# Fitting a nanobody to an OmpA family protein

How can one binder cover exposed aromatic rings while also satisfying the charged side chains around them? That is the problem posed by this site on an OmpA family protein from Pseudoalteromonas, where helices, strands and loops meet.

Target sequence: MLKAQHMATVSQQAVTQLSFAVQFRTGTAQVESVYVDQLNSIIDLLNSDSRLSVQLYGYADQRGHSDDNSALSLSRSKNIAQYMLQNGIAMERIAIAGLGEEQAMFQSDDPEGLFFDRRVIIKVNDHLQKKSL

Starting nanobody: QVQLQESGGGLVQAGGSLRLSCTASGRTSSINAVGWFRQAPGKDREFVAAISWSGDFTENAGSVKGRFTISRDNAKNTVYLQMNSLKPEDTAVYYCAADAGNPDDPRRRKVYWGQGTQVTVSS

Folding the sequences together gives this model.
């Protein structure tokens, strides 16, 4: 089982599986408080190894205009980045994107059913795997 | 690859309760969220409830709010749907779905479906 004291060995396995999702309510970029513990754990990991960086991919569901979805999805990524900055992660270690309704896969008359498409994907990158996206 | 197995369906009287389970196996670390959908004969599949894999962020369809509660136990790779105050209109095959990504390529996304479990609510 993983322990913090073997960061080099653990971070190889941990990095290959470190992709997290933060979900959002309809029409908002507010980061829900239930995610604070997870975000703090990611921040702790980033602080434990200065070679790590993070990429944030924001998304929206298929409703509305594509320009509005691009702006909303980018705002979602920016809000998570801002939280990381406020907690001491250097800007150079954070890359953001807003991808709008790209990869939206759900349709529903009930807005709650589009839950899966309203997200930011957080990917932690290893220094040894630091290449362009 | 993620595999999903539903269980807990059955016959229950109106007003009764059932708890459905959805157990995930395979590359469960790739799962972002899990949800329940249902399909009654002759109707389209409809959303019931969803939960984030890493947090307790949930949403329910309006038709089941106050009656159904989704929860998870990630140590067991299992998501539950507690169904209370069941109505005959809840009769359907209930499907579990997992929204999964690829940690190396966030633009590669798949939704995995279970085979379904029958819930029948008698009047």
């Amino acid at each position: 089982m993983l322990k913090a004291q073997h960061m080099a060995t653990v971070s190889q396995q941990a990095v290959t599986q470190l992709s997290f999702a933060v979900q959002f309510r309809t029409g908002t970029a507010q980061v829900e408080s239930v995610y604070v513990d997870q975000l703090n754990s990611i921040i702790d990991l980033l602080n434990s190894d200065s070679r790590l960086s993070v990429q944030l991919y924001g998304y929206a569901d298929q409703r509305g205009h594509s320009d509005d979805n691009s702006a909303l999805s980018l705002s979602r990524s920016k809000n998570i980045a801002q939280y990381m900055l406020q907690n001491g992660i250097a800007m150079e270690r954070i890359a953001i994107a807003g991808l709008g309704e790209e990869q939206a896969m759900f349709q529903s008359d009930d807005p709650e059913g589009l839950f899966f498409d309203r997200r930011v994907i957080i990917k932690v990158n290893d220094h040894l795997q630091k290449k362009s996206l | 690859q993620v595999q999903l197995q539903e269980s807990g369906g059955g016959l229950v009287q109106a007003g009764g309760s059932l708890r459905l389970s959805c157990t995930a196996s395979g590359r469960t670390s790739s799962i972002n969220a899990v949800g329940w959908f249902r399909q009654a004969p002759g109707k389209d599949r409809e959303f019931v409830a969803a939960i984030s894999w890493s947090g307790d962020f949930t949403e329910n369809a309006g038709s089941v709010k106050g009656r159904f509660t989704i929860s998870r136990d990630n140590a067991k790779n299992t998501v539950y749907l507690q169904m209370n105050s069941l109505k005959p209109e809840d009769t359907a095959v209930y499907y579990c779905a997992a929204d999964a990504g690829n940690p190396d390529d966030p633009r590669r996304r798949k939704v995995y479906w279970g085979q379904g479990t029958q819930v029948t609510v008698s009047s």

All structures here are computed, and each mutation's effect is inferred from the predicted interface rather than measured. Residues are numbered sequentially along each chain, not by an antibody scheme. Each variant is made from the best design so far, called the baseline.

## CDR2 and CDR3 around the target's helices

What is the effect of S52D, F57D and R109I on affinity? Predicted affinity decreases sharply, and the variant finds no reliable pose. In the baseline, CDR2's S52 and F57 rest against target Y35, with the ring also reaching target Q23, F24, R25, E32 and F115. CDR3's R109 forms a salt bridge with target D117 and hydrogen bonds to the target backbone at Q103 and F116. Aspartate cannot supply a ring's broad surface, nor isoleucine those bonds, so either loop could be responsible.

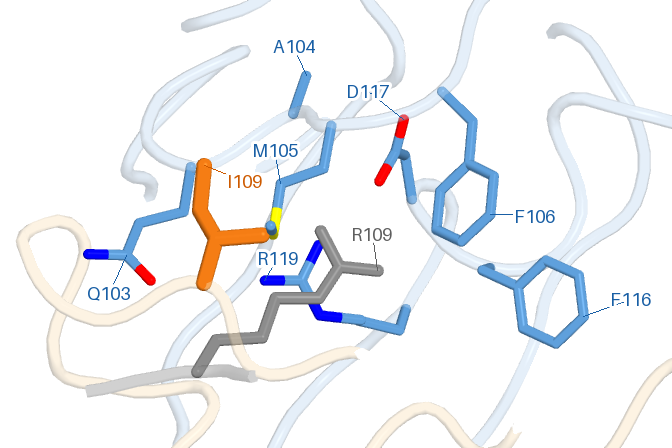
R109I overlaid on the baseline pose near target Q103, F116 and D117, with the old side chain gray, the new one orange and target residues blue. Each close-up shows one of several predicted models, with close polar atoms joined by dashes; the discussion ignores those that don't recur across predictions.

Can you order S29G, F57H, E59D and D99S without worrying about losing binding? No, predicted binding drops steeply, with no dependable placement. The baseline's E59 pairs with target R25 and R118, its D99 lies against target F116, and its S29 is peripheral. A more polar ring at binder position 57 may contribute, but the mutations cannot be separated.

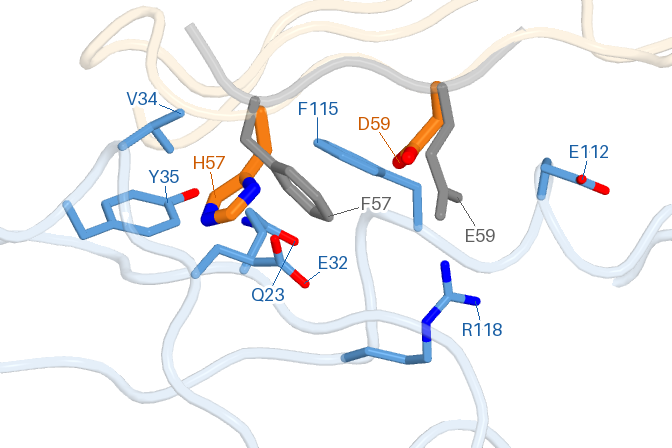
F57H and E59D overlaid on the baseline pose beside target Y35, F115 and R118.

What do S52M, S54T, F57L and P103K do to affinity? They lower it greatly in the prediction, leaving the pose uncertain. Binder S54 originally hydrogen bonds to target Q38 and the A21 backbone, while CDR3's P103 meets target Q17. Enlarging both serines while removing the neighbouring ring plausibly spoils CDR2's fit.

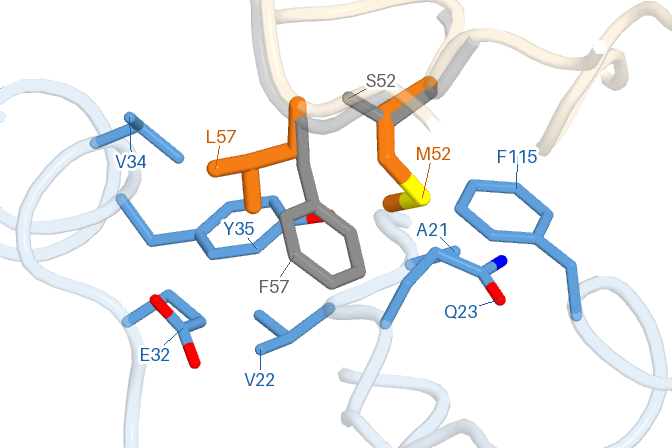
F57L and S52M overlaid on the baseline pose near target Q23, Y35 and F115.

Where does the variant with A33L, S52M and D105L stand? It falls far behind the baseline in predicted binding and has no settled pose. CDR1's small A33 sits directly against target F116, whereas binder D105 only grazes target K123. Leucine at binder position 33 and methionine at 52 may be too bulky beside the target's rings.

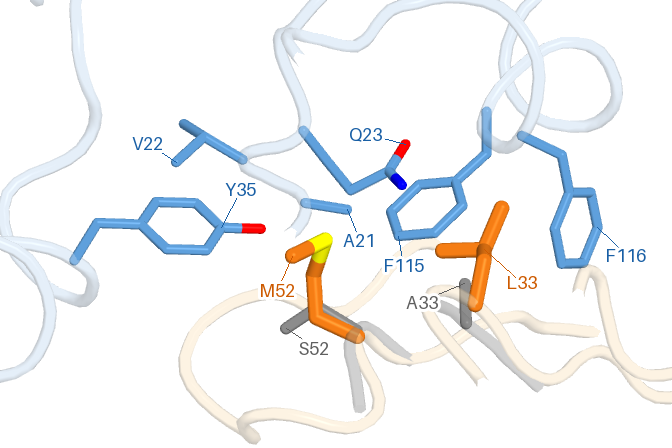
A33L and S52M overlaid on the baseline pose by target Y35, F115 and F116.

Which binds more strongly, the baseline or a variant with A33S, V34A, E59S and R109N? The baseline does, by a wide predicted margin, and the variant cannot be placed reliably. Both CDR1 mutations lie near target F116. The others remove charges that pair with target R25, R118 and D117, a possible cost since short, neutral side chains cannot form salt bridges.

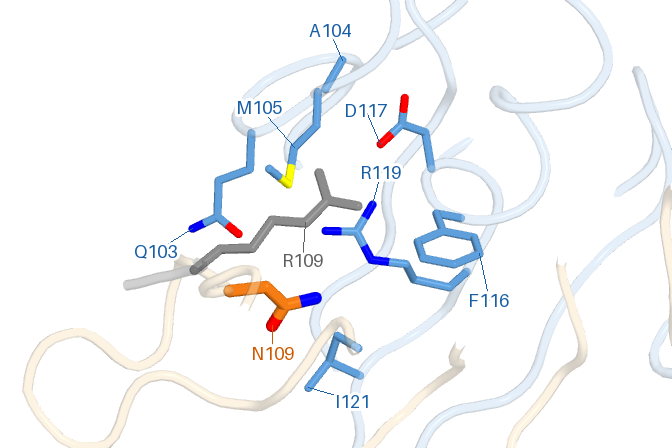
R109N beside target Q103, F116, D117 and R119.

## The CDR3 arginines and the sides of CDR2

Is the interaction likely to be reinforced by A50G, R107K and R109G? No, it is predicted to be badly undermined. Binder G109 loses the arginine's salt bridge and backbone bonds, and G50 only brushes target F115, where alanine meets both F115 and F116. Binder K107 trades target L99 and E102 for Y57 and Y59. Framework contacts rearrange too, including a new salt bridge from binder R45 to target E112, suggesting that the nanobody shifts.

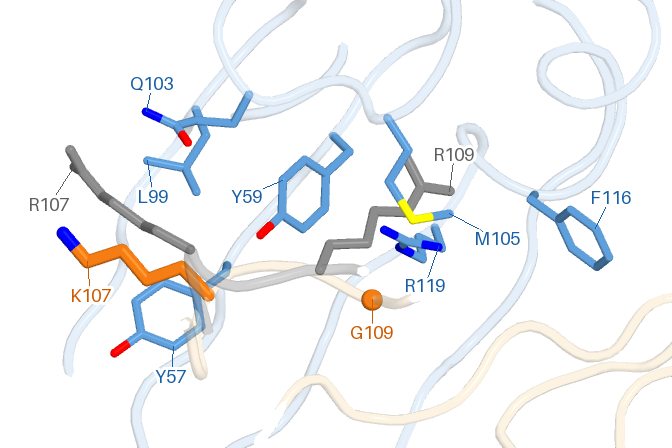
R109G and R107K among target Y57, Y59, M105 and R119.

How do I51L, D56E, R107S and V111A affect affinity? Predicted affinity decreases. The CDR2 mutations change little at the interface, but binder S107 gives up the salt bridge to target E102 and lies against target Y57. Binder A111 keeps target M105 but no longer reaches F106. Either loss could matter, even though binder D99 gains contact with that ring.

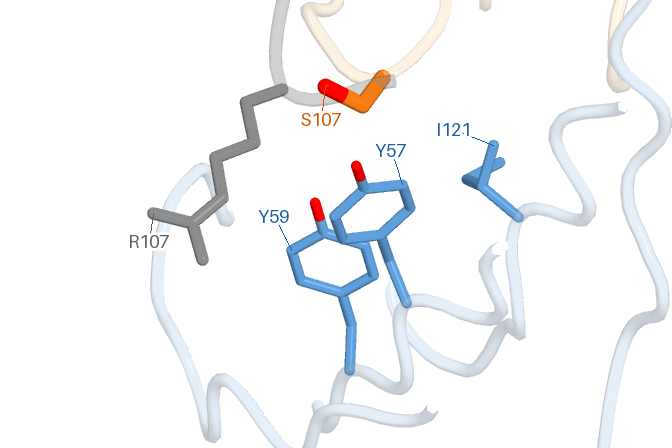
R107S near target Y57, Y59 and I121, with the old binder overlaid on the new pose.

Could you order S54V, D104S and R108K without fear of losing binding? Yes, binding is expected to improve, and this variant becomes the baseline. Binder V54 exchanges serine's hydrogen bonds for close contact with target Y35 and Q38. Binder S104 loses a backbone bond to target K123, and K108 remains marginal. Valine's nonpolar surface against the helix is a plausible explanation, though it is not tested alone.

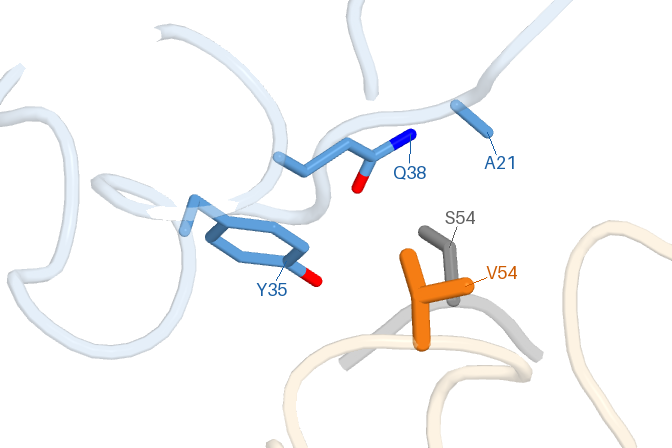
S54V beside target A21, Y35 and Q38.

## The target's strands and the patch around F115

What happens to affinity with N32D, V54S, E59D and P106L? The prediction puts it far lower, without a trustworthy pose. The variant removes the valine that meets target Y35, adds charge near target A21 and shortens the acid paired with target R118. It also replaces a proline lying against target Y57 and K123, which may alter CDR3's shape.

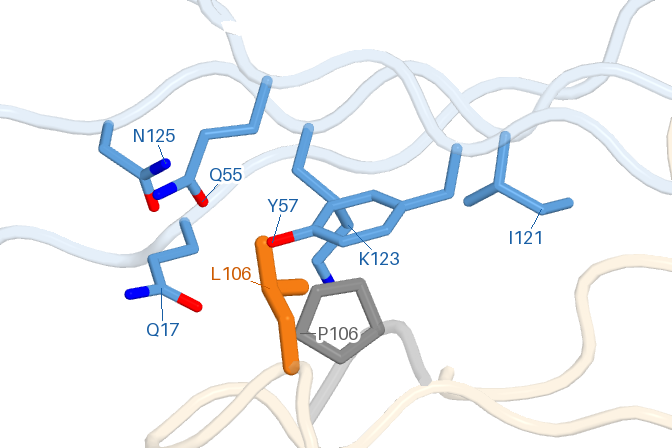
P106L near target Q17, Y57 and K123.

Where do F57L, E59S and R109L leave the binder relative to the baseline? They leave it far behind in predicted binding. Binder L57 loses target F24 and V34, while S59 trades the salt bridge with target R118 for hydrogen bonds to target E112. Binder L109 still meets target M105 and R119 but makes none of arginine's polar links. Merely occupying these sites appears insufficient.

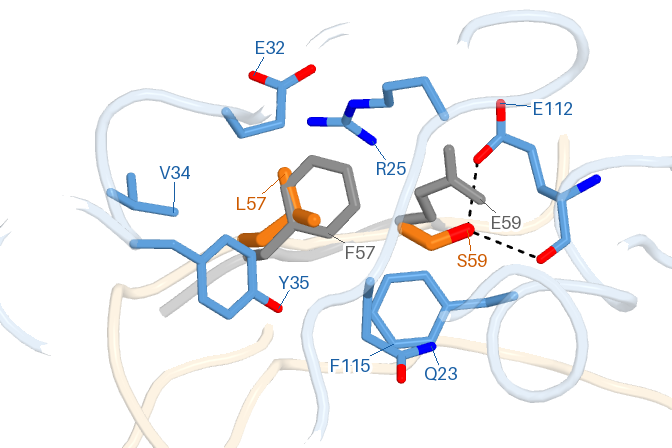
F57L and E59S among target R25, Y35, E112 and F115.

Which ranks higher, the baseline or the variant with V54S, E59D and R109F? The baseline is predicted to bind much more strongly, and the variant's pose is unresolved. Besides giving up valine and shortening the CDR2 acid, it puts phenylalanine where arginine bonds to target D117 and the nearby backbone. Bulk probably cannot substitute for those bonds.

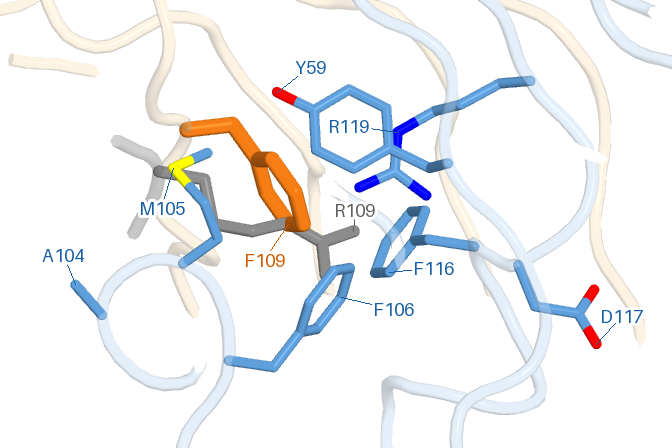
R109F beside target M105, F116, D117 and R119.

Are G35F, I51V and G55P likely to reinforce the interaction? No, the modelled interaction is severely weakened, with no convincing pose. The original residues only skim target F116, F115 and V34, respectively, so lost contacts explain little. Replacing glycines with a large ring and a rigid proline may instead crowd or distort the nanobody.

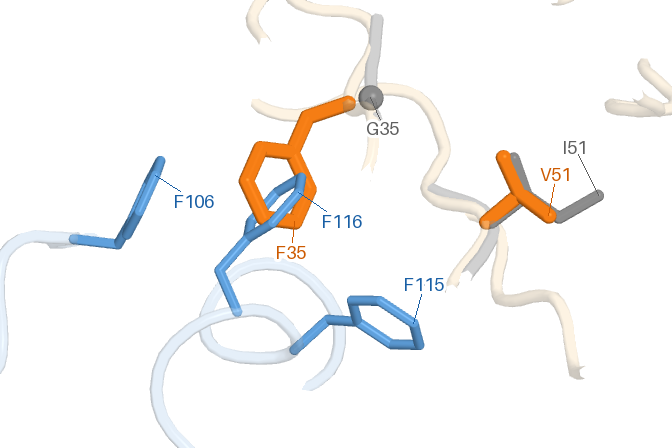
G35F and I51V overlaid on the baseline pose near target F106, F115 and F116.

What effect do N32D, S104D and P106L have on affinity? Computed affinity decreases greatly, although binder D32 gains a hydrogen bond to the target's A21 backbone. Binder D104 makes no lasting contact, and L106 keeps target K123 but swaps Y57 for Q17. Neighbouring binder R107 loses target Y57 and L99, suggesting that CDR3 sits less well on the strands.

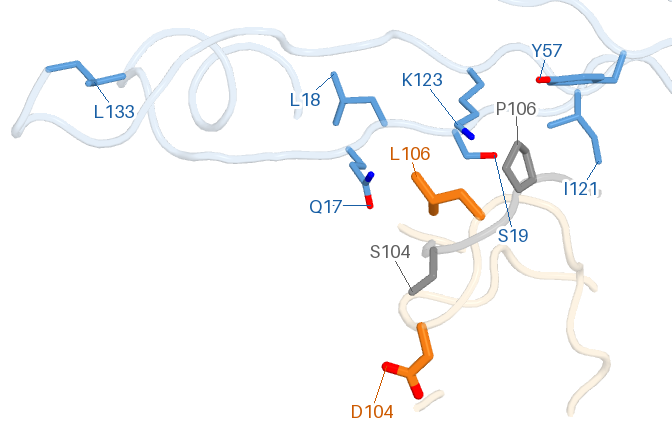
P106L and S104D near target Q17, Y57 and K123.

Is it safe to order F57Y, E59L and S104F if you want to keep binding? No, binding is predicted to drop. Binder Y57 retains phenylalanine's contacts and adds a hydrogen bond to the target's R25 backbone, while binder F104 hardly reaches target T16. Binder L59 stays against target E112 and F115 but cannot pair with R118, the most visible loss and a possible cause.

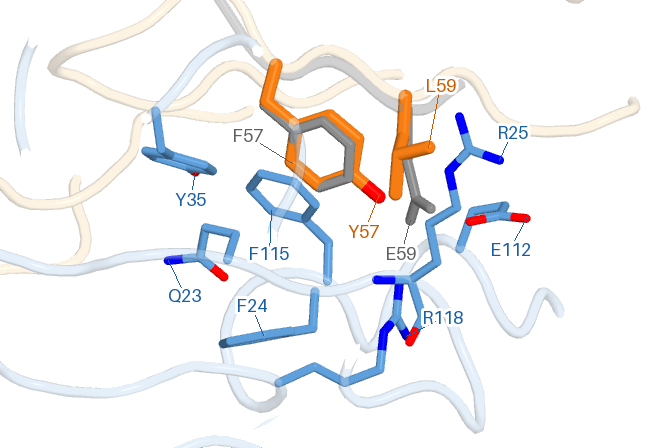
F57Y and E59L among target R25, Y35, E112 and R118.

What do V54S, E59D, G101L and R109F do to affinity? They lower predicted affinity sharply, and no clear pose emerges. Binder G101 has no stable contact to lose. The other mutations, which remove the valine beside target Y35 and the arginine paired with target D117, already fare poorly together, so leucine evidently offers no rescue.

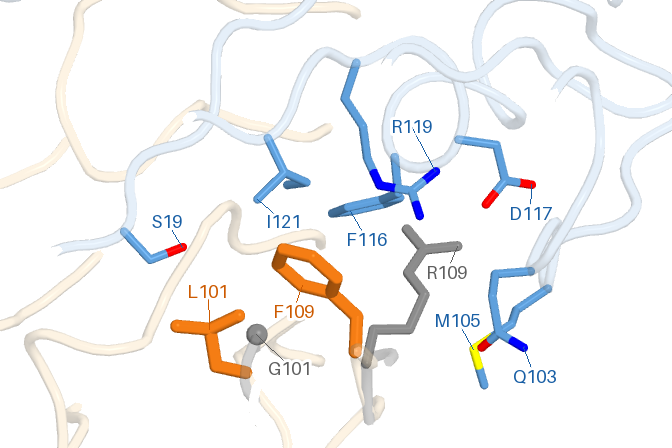
R109F and G101L overlaid on the baseline pose near target S19, D117 and R119.

Where does the variant with G55S, E59D, S104E and P106N stand? It moves ahead in predicted binding and becomes the baseline. Binder S55 settles against target V34 and Y35, and D59 pairs with target R25 instead of R118. Binder S52 and the T58 backbone gain hydrogen bonds to target Y35 and R25, respectively.

In CDR3, N106 replaces proline's nonpolar contacts with hydrogen bonds to target Y59 and K123. Binder E104 stays peripheral, and R107 loses target Y57 and L99. The new bonds may outweigh the losses, though no single mutation earns the credit. E59D also appears in much poorer variants, which shows the risk of judging a mutation by its companions.

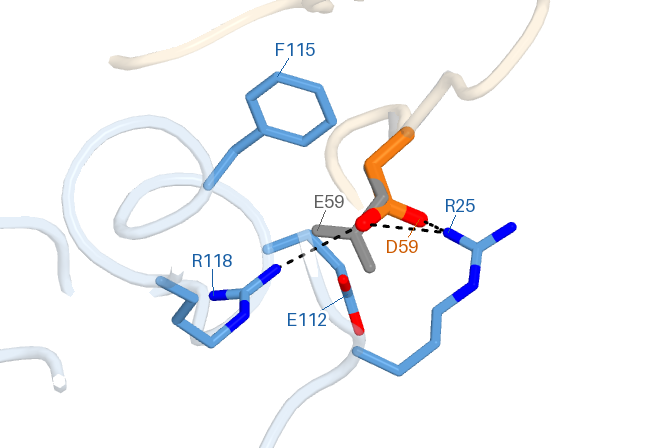
E59D among target R25, E112, F115 and R118.

## Around target Y35 and F116

Which binds more strongly, this baseline or a variant with N32D, F57R, N106L and R109F? The baseline is far stronger in the prediction, and the variant lacks a credible pose. Charge replaces the ring beside target Y35, while nonpolar side chains replace the partners of target Y59, K123 and D117. Both kinds of swap probably mismatch their surroundings.

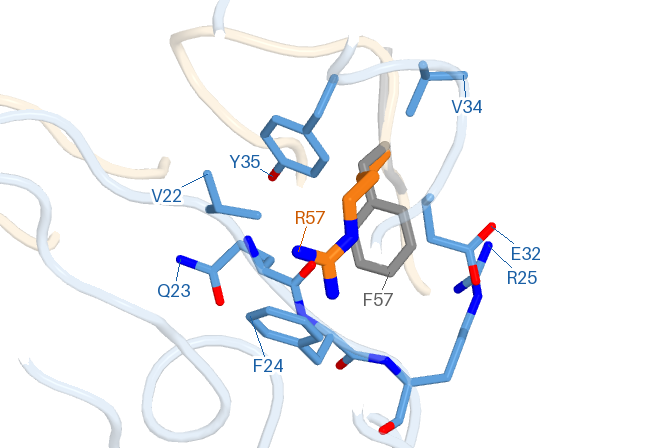
F57R overlaid on the baseline pose near target F24, R25, E32 and Y35.

Would I51Y, D99Y and R109S reinforce the interaction? No, it is expected to be greatly undermined, and the placement is uncertain. Serine is too short and uncharged to reproduce arginine's links to target Q103, F116 and D117. The tyrosines may also crowd positions next to target F115 and F116.

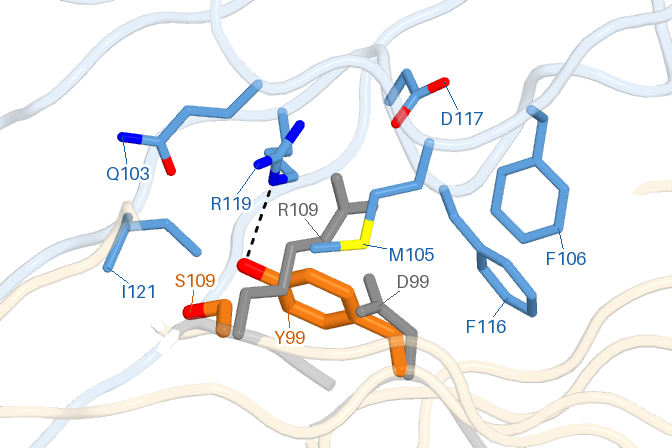
R109S and D99Y beside target F106, F116 and D117.

## The whole interface

The best design carries S54V, G55S, E59D, D104E, P106N and R108K. It ranks far above the start in predicted binding, with a confidently modelled interface.

Final sequence: QVQLQESGGGLVQAGGSLRLSCTASGRTSSINAVGWFRQAPGKDREFVAAISWVSDFTDNAGSVKGRFTISRDNAKNTVYLQMNSLKPEDTAVYYCAADAGNPEDNRKRKVYWGQGTQVTVSS

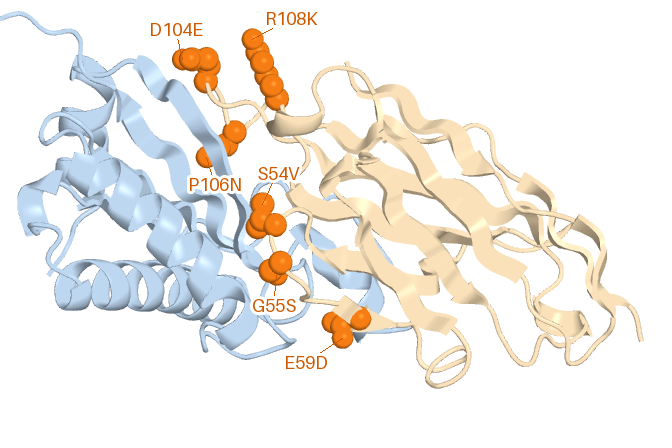
The final complex, with the target pale blue, the binder pale orange and side chains that differ from the start as orange spheres.

So what does this target want? The predictions favor an aromatic ring at binder position 57, against target Y35 and F115, and arginine at binder position 109, bonded to target D117 and the nearby backbone. Every variant replacing F57 or R109 falls behind, though always alongside other mutations.

Around these anchors, they favor a binder with valine at 54, serine at 52 and 55, an acid at 59 to pair with a target arginine, and asparagine at 106 to hydrogen bond with the target's strands. Small alanines at binder positions 33 and 50, together with framework F37 and F47, cover the patch around target F116. Avoid combinations that crowd those small residues, put leucine at binder position 106, or exchange the salt bridges for nonpolar bulk.